# Designing a minibinder against glutamate 5-kinase

A β-strand offers a partner backbone hydrogen bonds, but almost any extended chain can supply those. The chemical problem at this site is to pair with the target's strands while also matching the side chains around them, which range from aliphatic and aromatic to hydroxylated and positively charged.

The target is glutamate 5-kinase from Enterobacteriaceae, and the sequence used may cover only part of the enzyme.

Target: MSESQTLVVKLGTSVLTGGSRRLNRAHIVELVRQCAQLHAMGHRIVIVTSGAIAAGREHLGYPELPATIASKQLLAAVGQSRLIQLWEQLFSIYGIHVGQMLLTPRRHGRQRTVPQRPRHSARAAG

Starting design, an 86-residue minibinder: MGPFEDLPPEKRARALRILDDLVEWFREHGIPLDRDIMTLHYDPENPDRVYAFVPEPDGSFTLIIIDLDDDDDDDLPVLAIAVELQ

Co-folded model of the target and the binder:
Amino acid sequence: MSESQTLVVKLGTSVLTGGSRRLNRAHIVELVRQCAQLHAMGHRIVIVTSGAIAAGREHLGYPELPATIASKQLLAAVGQSRLIQLWEQLFSIYGIHVGQMLLTPRRHGRQRTVPQRPRHSARAAG
Amino acid sequence: MGPFEDLPPEKRARALRILDDLVEWFREHGIPLDRDIMTLHYDPENPDRVYAFVPEPDGSFTLIIIDLDDDDDDDLPVLAIAVELQ
């Protein structure tokens, strides 16, 4: 490998759950294994993960909560802790340390309309 | 890989919003991604997955893999997990 490549993987909640109410741990284990292989080759990996609400619901046993932002915040707070722990534990199997960042939502009621973007990008290439 | 324009308009718009968020967010963390030279592709065998390639000046590239099927927690902070080279 002549150069170190960078891989950014944005995971949606449905990918993490496989469409069910619970996390699909088999899928996450396999993803970590693949990331560890790429890391051993010298590549840089960033995983941008969602699924904190789903993880929180699973951890708390699917409580009946009102459909409010406060309920979502509670579930996310619990689930975020469980997700961090899961990712760290799985990568530790390979002796890999991970850095973690909590990212503020950009599309969340405070969006900037698409900034001045050049017009010739986003074209598909085969 | 299929052409990005073959995706339904809603999926295209979502992919572009996610990319805008990632680009801005990564710029703030010292990982600039040049949106102008980025090329977009989709996987016909997995239509909820979009790929973005960003060539880098040193001859390497950045590959961004986006799962579009994310309809639940847009209003909450997300986690980035950086796997650093040891």

All structures here are predicted, and every verdict on binding comes from scoring their interfaces, with nothing measured.

The binder's third strand pairs with the target from Thr6 to Lys10. Its fourth runs between two target strands, one spanning Ile45 to Thr49 and the other Gly99 to Leu103. An aspartate-rich loop joins these two binder strands, and the binder's first helix lies against the target's sheet. Each step makes two replacements in the parent, meaning the best design so far, so their effects are hard to separate.

## 1. D67F and V78M

Binder Asp67 pairs its backbone with target Lys10 and rests against Leu11 and Val15. Binder Val78 pairs with and touches target Leu103.

The replacements are predicted to stabilize the complex, and the variant becomes the parent. Both backbone pairings survive. Phe67 adds target Val9 to its contacts, while Met78 reaches target Lys10, Thr49 and Ser50. An aromatic ring probably suits aliphatic neighbors better than a carboxylate does, and methionine's length may fill space that valine leaves open.

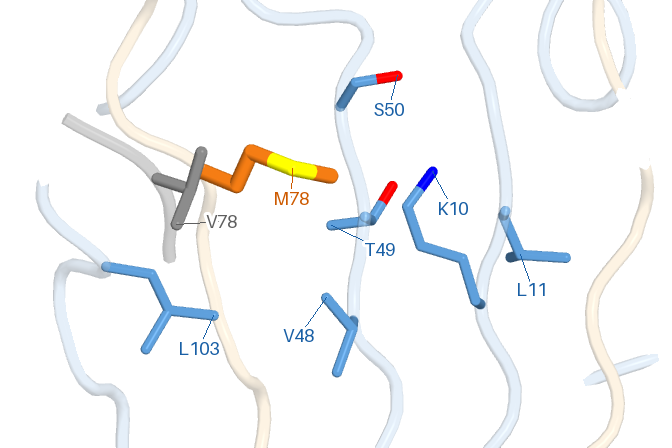
V78M with target Lys10, Thr49, Ser50 and Leu103, showing the old side chain in gray, the new one in orange and target residues in blue. Dashes in these pictures mark polar contacts in a single prediction; the text counts only contacts that most of the models share.

## 2. F61H and D75T

Binder Phe61 lies against target Gln5 and makes backbone hydrogen bonds to Gln5 and Thr6. Binder Asp75, in the loop, only grazes target Pro105 and Arg107.

This variant scores below the parent and is dropped. His61 keeps the hydrogen bonds but loses the packing on Gln5, and Thr75 brushes only Pro105. The smaller, more polar ring may cover the target less well, and losing a negative charge near an arginine could also matter.

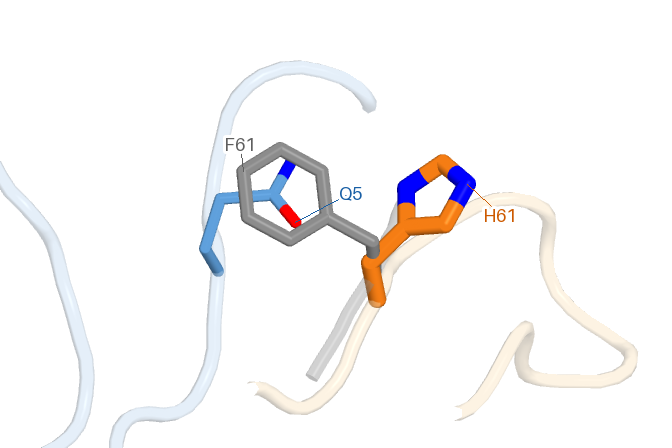
F61H beside target Gln5.

## 3. F26Y and T62L

From the helix, binder Phe26 presses on target Val8, Val46 and Val48. Binder Thr62 touches target Thr6.

The score falls far below the parent's, and the pair is discarded. No reliable pose emerges, so new contacts cannot be read. Plausibly, three valines leave a tyrosine hydroxyl without a partner, or leucine fits the strand less well than β-branched threonine.

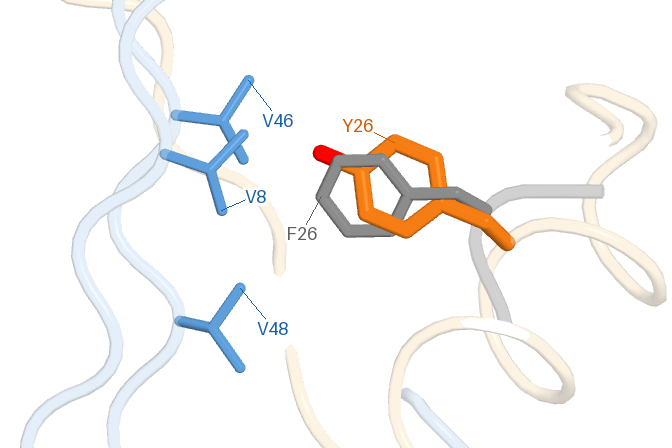
F26Y, laid onto the parent's pose, with target Val8, Val46 and Val48.

## 4. H29K and Q86N

Binder His29 sits against target Met101, while the terminal Gln86 has no consistent contact.

The variant scores about level with the parent, which is retained. Lys29 still touches Met101, and Asn86 remains free. Lysine's methylene chain can apparently stand in for the ring here.

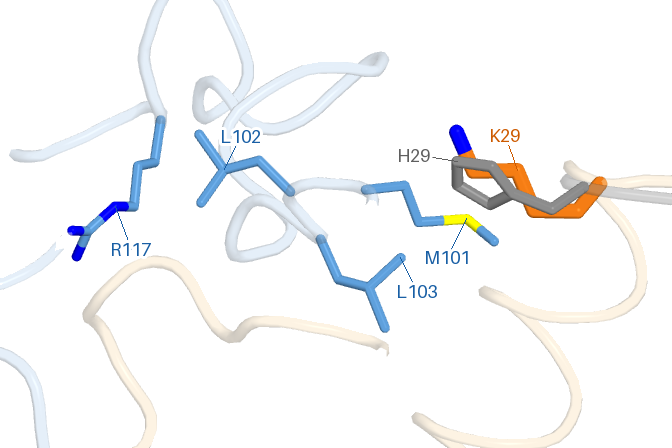
H29K near target Met101, Leu102 and Leu103.

## 5. M78I and Q86R

Binder Met78 contacts target Lys10, Thr49 and Ser50 and pairs with Leu103. Binder Gln86 has no regular partner.

These replacements are predicted to destabilize the complex greatly and are not kept. Ile78 holds the backbone pairing but loses all three packing contacts, and Arg86 finds no partner. Position 78 is the likelier cause: isoleucine, like the original valine, is β-branched and lacks methionine's reach.

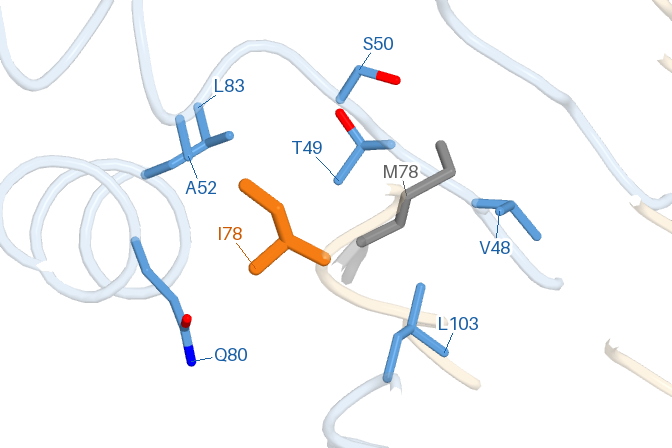
M78I among target Val48, Thr49, Ser50 and Leu103.

## 6. L22Y and L63I

Binder Leu22, in the helix, touches target Val48. Binder Leu63 pairs with target Thr6 and Val8 and leans on Leu7.

The variant scores far below the parent and is set aside. Ile63 preserves its contacts and Tyr22 adds target Val8 and Lys10, but the pose shifts. Binder Phe67 loses its pairing with Lys10, and Ile65 and Ile66 lose packing. The larger ring may wedge the strand out of place, so that a local gain costs more elsewhere.

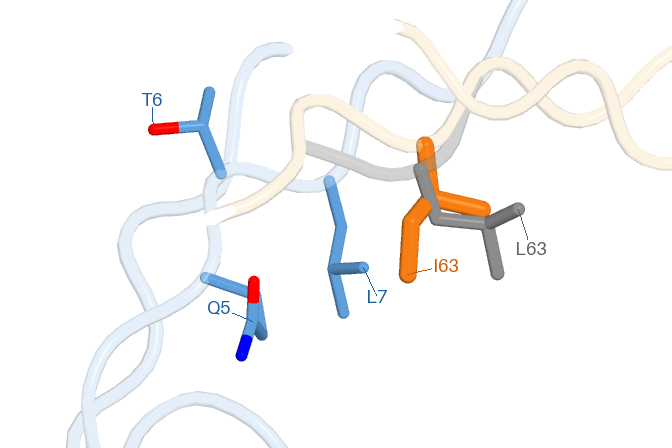
L63I alongside target Gln5, Thr6 and Leu7.

## 7. I65K and D72Y

Binder Ile65 contacts target Leu7 and pairs with Val8 and Lys10. Binder Asp72 touches and hydrogen-bonds to target Ser50.

Here the score is far below the parent's, and the parent stays. The prediction settles on no dependable pose. Placing a charge beside Leu7 could be costly, as could putting a bulky ring into a small polar contact.

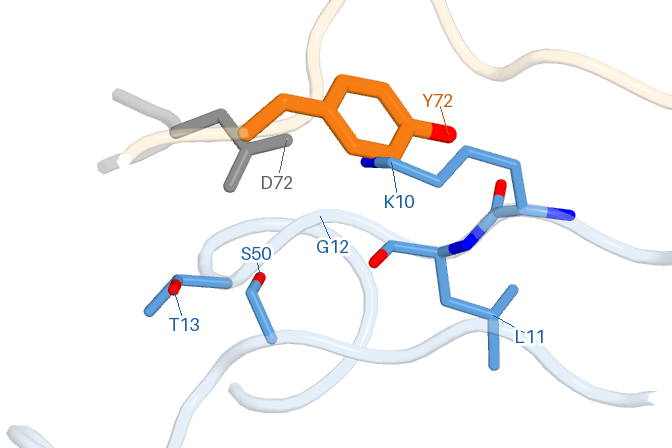
D72Y, laid onto the parent's pose, near target Lys10, Thr13 and Ser50.

## 8. I66V and V83I

Binder Ile66 touches target Lys10. Binder Val83 pairs with target Ile45 and nestles among His39, Ile45 and Phe91.

The variant scores above the parent and replaces it. Val66 still touches Lys10, while Ile83 keeps its contacts and adds target Ile96. The extra carbon probably fills this largely nonpolar pocket better. The loop also rearranges, with binder Asp69 and Asp70 gaining hydrogen bonds to the target backbone from Gly12 to Ser14, which may contribute.

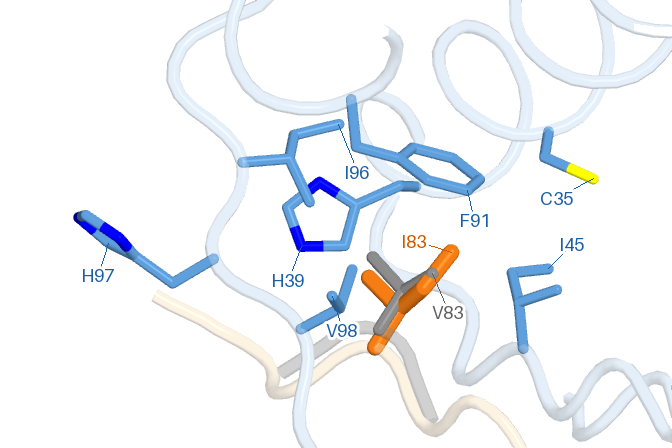
V83I among target His39, Ile45, Phe91 and Ile96.

## 9. F61L and I65Y

Binder Phe61 packs against target Gln5, and binder Ile65 against Leu7. Both also make backbone hydrogen bonds to that target strand.

A large destabilization is predicted, so neither replacement is carried forward. The backbone bonds persist, but Leu61 loses the Gln5 packing, as histidine did, and Tyr65 trades Leu7 for Val9. A salt bridge from binder Asp75 to target Lys72 also disappears. Strand pairing alone seems insufficient without well-fitted side chains.

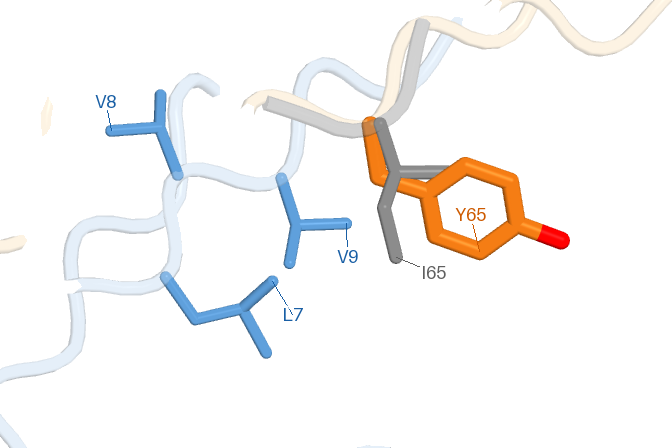
I65Y beside target Leu7, Val8 and Val9.

## 10. R17Q and D71E

Binder Arg17 has no consistent target contact. In this parent, binder Asp71 forms a salt bridge with target Lys10, touches Gly12 and hydrogen-bonds to Thr13 and Ser50.

The result scores below the parent and is dropped. Gln17 stays free, whereas Glu71 holds none of the aspartate's contacts, and binder Asp70 loses its backbone bonds to target Thr13 and Ser14. The charge is unchanged, so the extra methylene probably moves the carboxylate out of a closely spaced polar network.

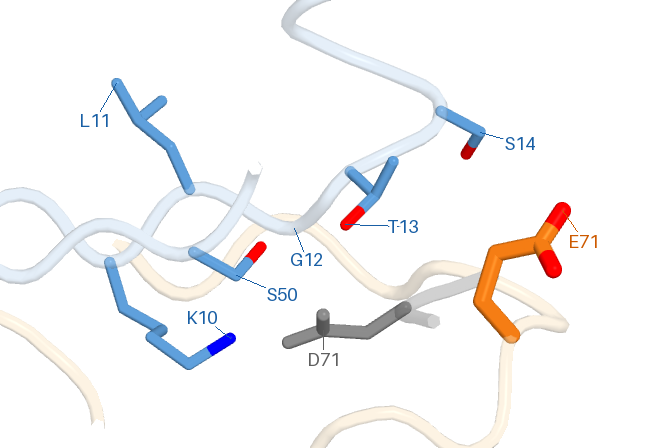
D71E near target Lys10, Gly12, Thr13 and Ser50.

## 11. F67D and L85R

Binder Phe67 covers target Val9, Leu11 and Val15 and pairs with Lys10. Binder Leu85 lies against target Arg44.

The pair is predicted to destabilize the complex and is rejected. The pose shifts, and Asp67 gains a hydrogen bond to the backbone of target Gly12 but loses Val9. Arg85 bonds to target Ser4, yet brings its positive charge close to Arg44. Reduced nonpolar packing and charge repulsion may outweigh the new bonds.

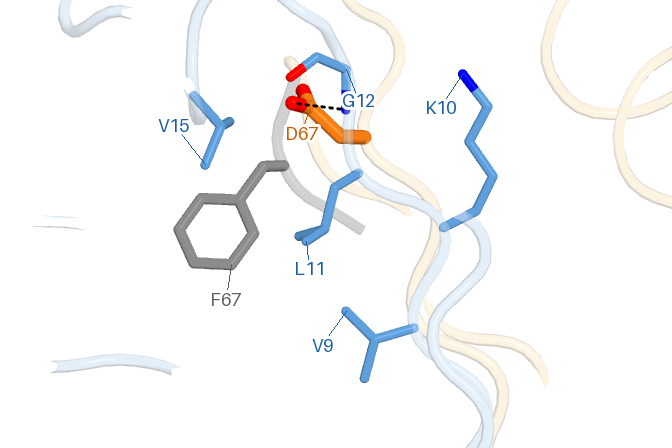
F67D with target Val9, Leu11, Gly12 and Val15.

## 12. E28T and L85M

Binder Glu28 makes only glancing contact with target Arg107, and binder Leu85 touches Arg44.

This variant scores far below the parent and goes no further. Thr28 has no lasting contact, while Met85 touches target Gly42 as well as Arg44. In the loop, binder Asp75 loses its salt bridge to target Lys72. Removing a carboxylate near arginines may hurt, but the contacts do not explain so large a drop.

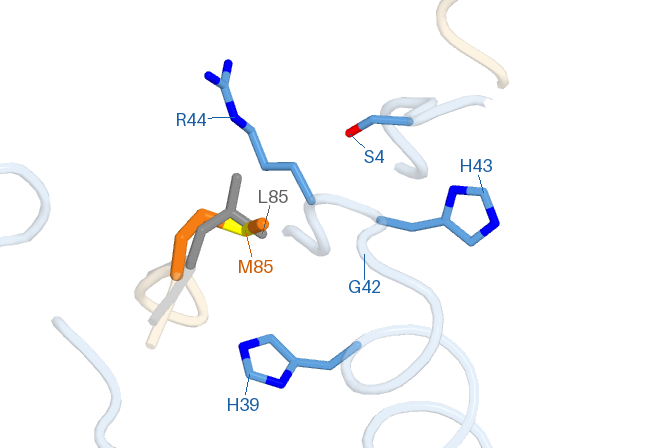
L85M near target Gly42, His43 and Arg44.

## 13. D72N and L85F

Binder Asp72 now touches target Thr13 and Ile53 and bonds to Thr13 through its backbone. Binder Leu85 still rests on target Arg44.

The parent is retained, since the variant scores far below it. With no trustworthy pose, the cause is uncertain. As in step 7, a loop carboxylate is removed, which may matter, but each time another replacement accompanies it.

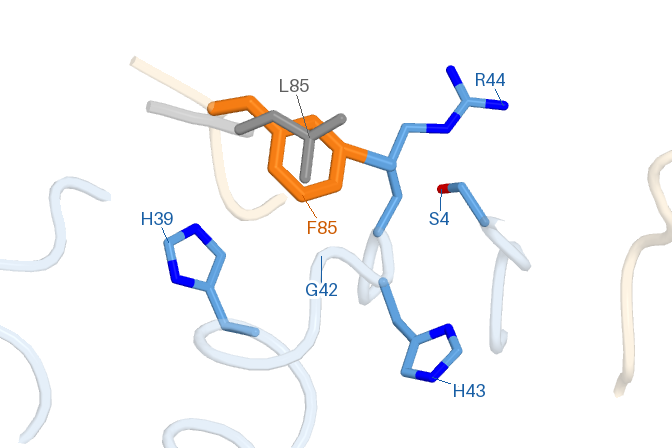
L85F near target His39, Gly42 and Arg44.

## 14. A82F and L85P

Binder Ala82 contributes only backbone pairing with target Gly99, and binder Leu85 contacts Arg44.

Together the replacements are predicted to stabilize the complex, giving a new parent. Phe82 keeps the pairing and lays its ring against target Val46 and Gly99, while Pro85 maintains the Arg44 contact. Because glycine has no side chain, it probably leaves room for a ring from the neighboring strand. Proline may also help by stiffening the tail.

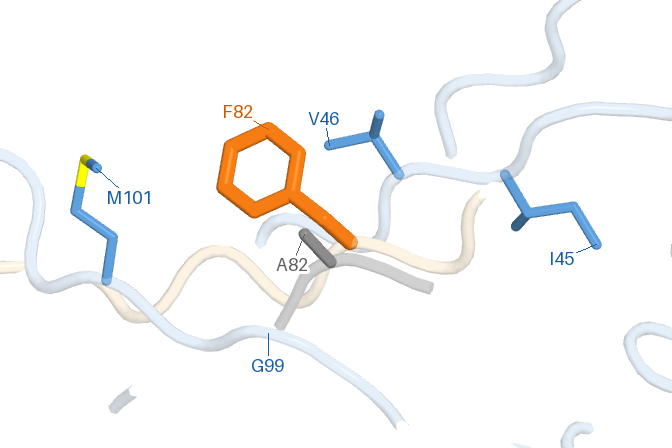
A82F beside target Val46, Gly99 and Met101.

## 15. L63P and D73L

Binder Leu63 pairs with target Thr6 and Val8 and touches Leu7. Binder Asp73 just brushes target Ile53.

The variant lands far below the parent in score and is discarded. Pro63 keeps Leu7 and Val8 but loses the bond to Thr6, and binder Phe61 loses its own Thr6 pairing and Gln5 packing. Leu73 finds no stable contact. Proline has no amide hydrogen to donate, which likely frays this end of the strand.

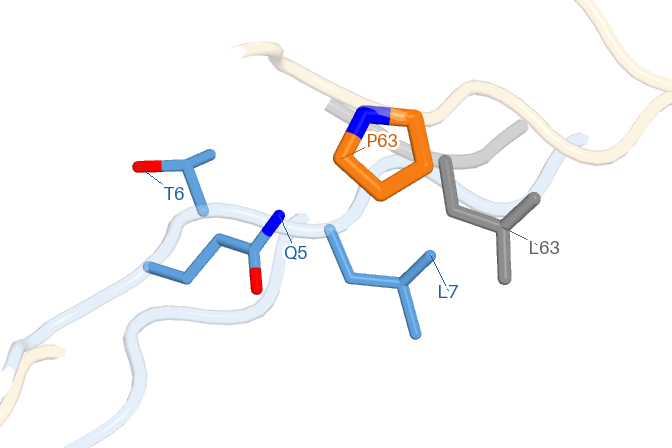
L63P with target Gln5, Thr6 and Leu7.

## 16. L63P and L79M

Binder Leu63 again starts out paired with target Thr6 and Val8. Binder Leu79 pairs with target Thr49 and contacts Thr49, Ile84 and Leu102.

The replacements are predicted to destabilize the complex severely and are not adopted. Met79 gains target Gln80 and Leu83 but gives up Leu102. Pro63 loses the Thr6 bond and binder Phe61 comes away from the target, so the same fraying may mask any effect of methionine.

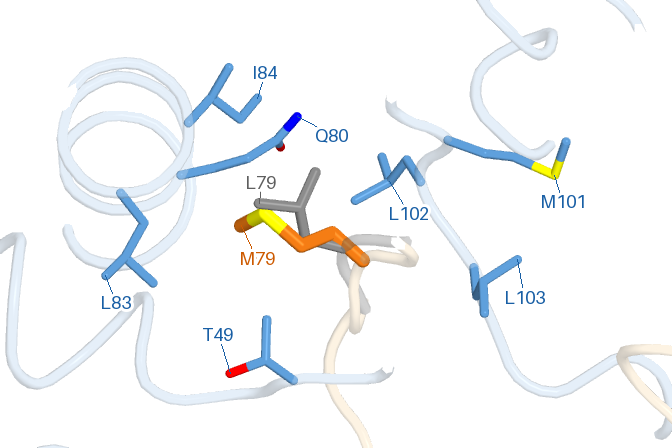
L79M among target Thr49, Gln80, Leu83, Ile84 and Leu102.

## 17. L63P and P77G

Binder Leu63 holds its pairing with target Thr6 and Val8, while binder Pro77 lightly touches target Gln80, Leu102, Leu103 and Pro105.

This variant scores below the parent, though less drastically than the previous two, and is dropped. Gly77 gains a backbone hydrogen bond to Gln80, which may offset some damage. Pro63 and binder Phe61 again lose their bonds to Thr6. The same defect alongside three different replacements points strongly to the proline.

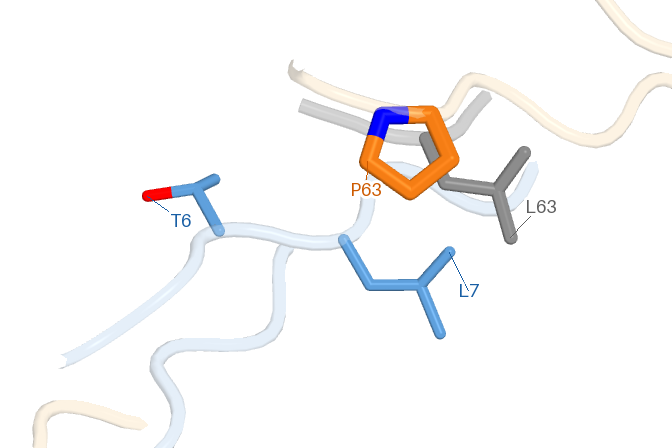
L63P beside target Thr6 and Leu7.

## What this target wants from a binder

The best design comes from step 14 and carries I66V, D67F, V78M, A82F, V83I and L85P. It scores far above the start, and its interface is confidently predicted.

Final design: MGPFEDLPPEKRARALRILDDLVEWFREHGIPLDRDIMTLHYDPENPDRVYAFVPEPDGSFTLIIVFLDDDDDDDLPMLAIFIEPQ

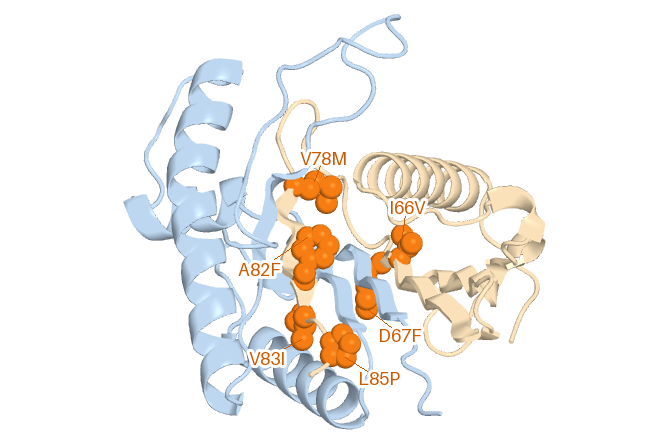
The whole final complex, with the target pale blue, the binder pale orange and side chains that differ from the start as orange spheres.

The predictions favor two continuously paired binder strands, at positions 61 to 67 and 78 to 83, carrying well-fitted nonpolar side chains. On the first, they favor phenylalanine at 61 against target Gln5, leucine at 63 and isoleucine at 65 against Leu7, and an aromatic ring at 67 over Val9, Leu11 and Val15. On the second, they favor long, flexible methionine at 78 reaching target Lys10 and Ser50, a ring at 82 over Val46 and Gly99, and isoleucine at 83 beside Ile45 and Phe91. Since replacements came in pairs, these individual preferences are inferences.

In the helix, binder Leu22 and Phe26 cover the target's valines, while position 29 accepts lysine as well as histidine. The loop appears to prefer short aspartates near target Lys10, Thr13 and Ser14, and proline is accommodated at 85.

The clearest thing to avoid is proline at 63, within the paired strand. The predictions also lean against tyrosine at 22 or 26, lysine or tyrosine at 65, β-branching at 78, lengthening Asp71, replacing Asp72, and placing a positive charge beside target Arg44.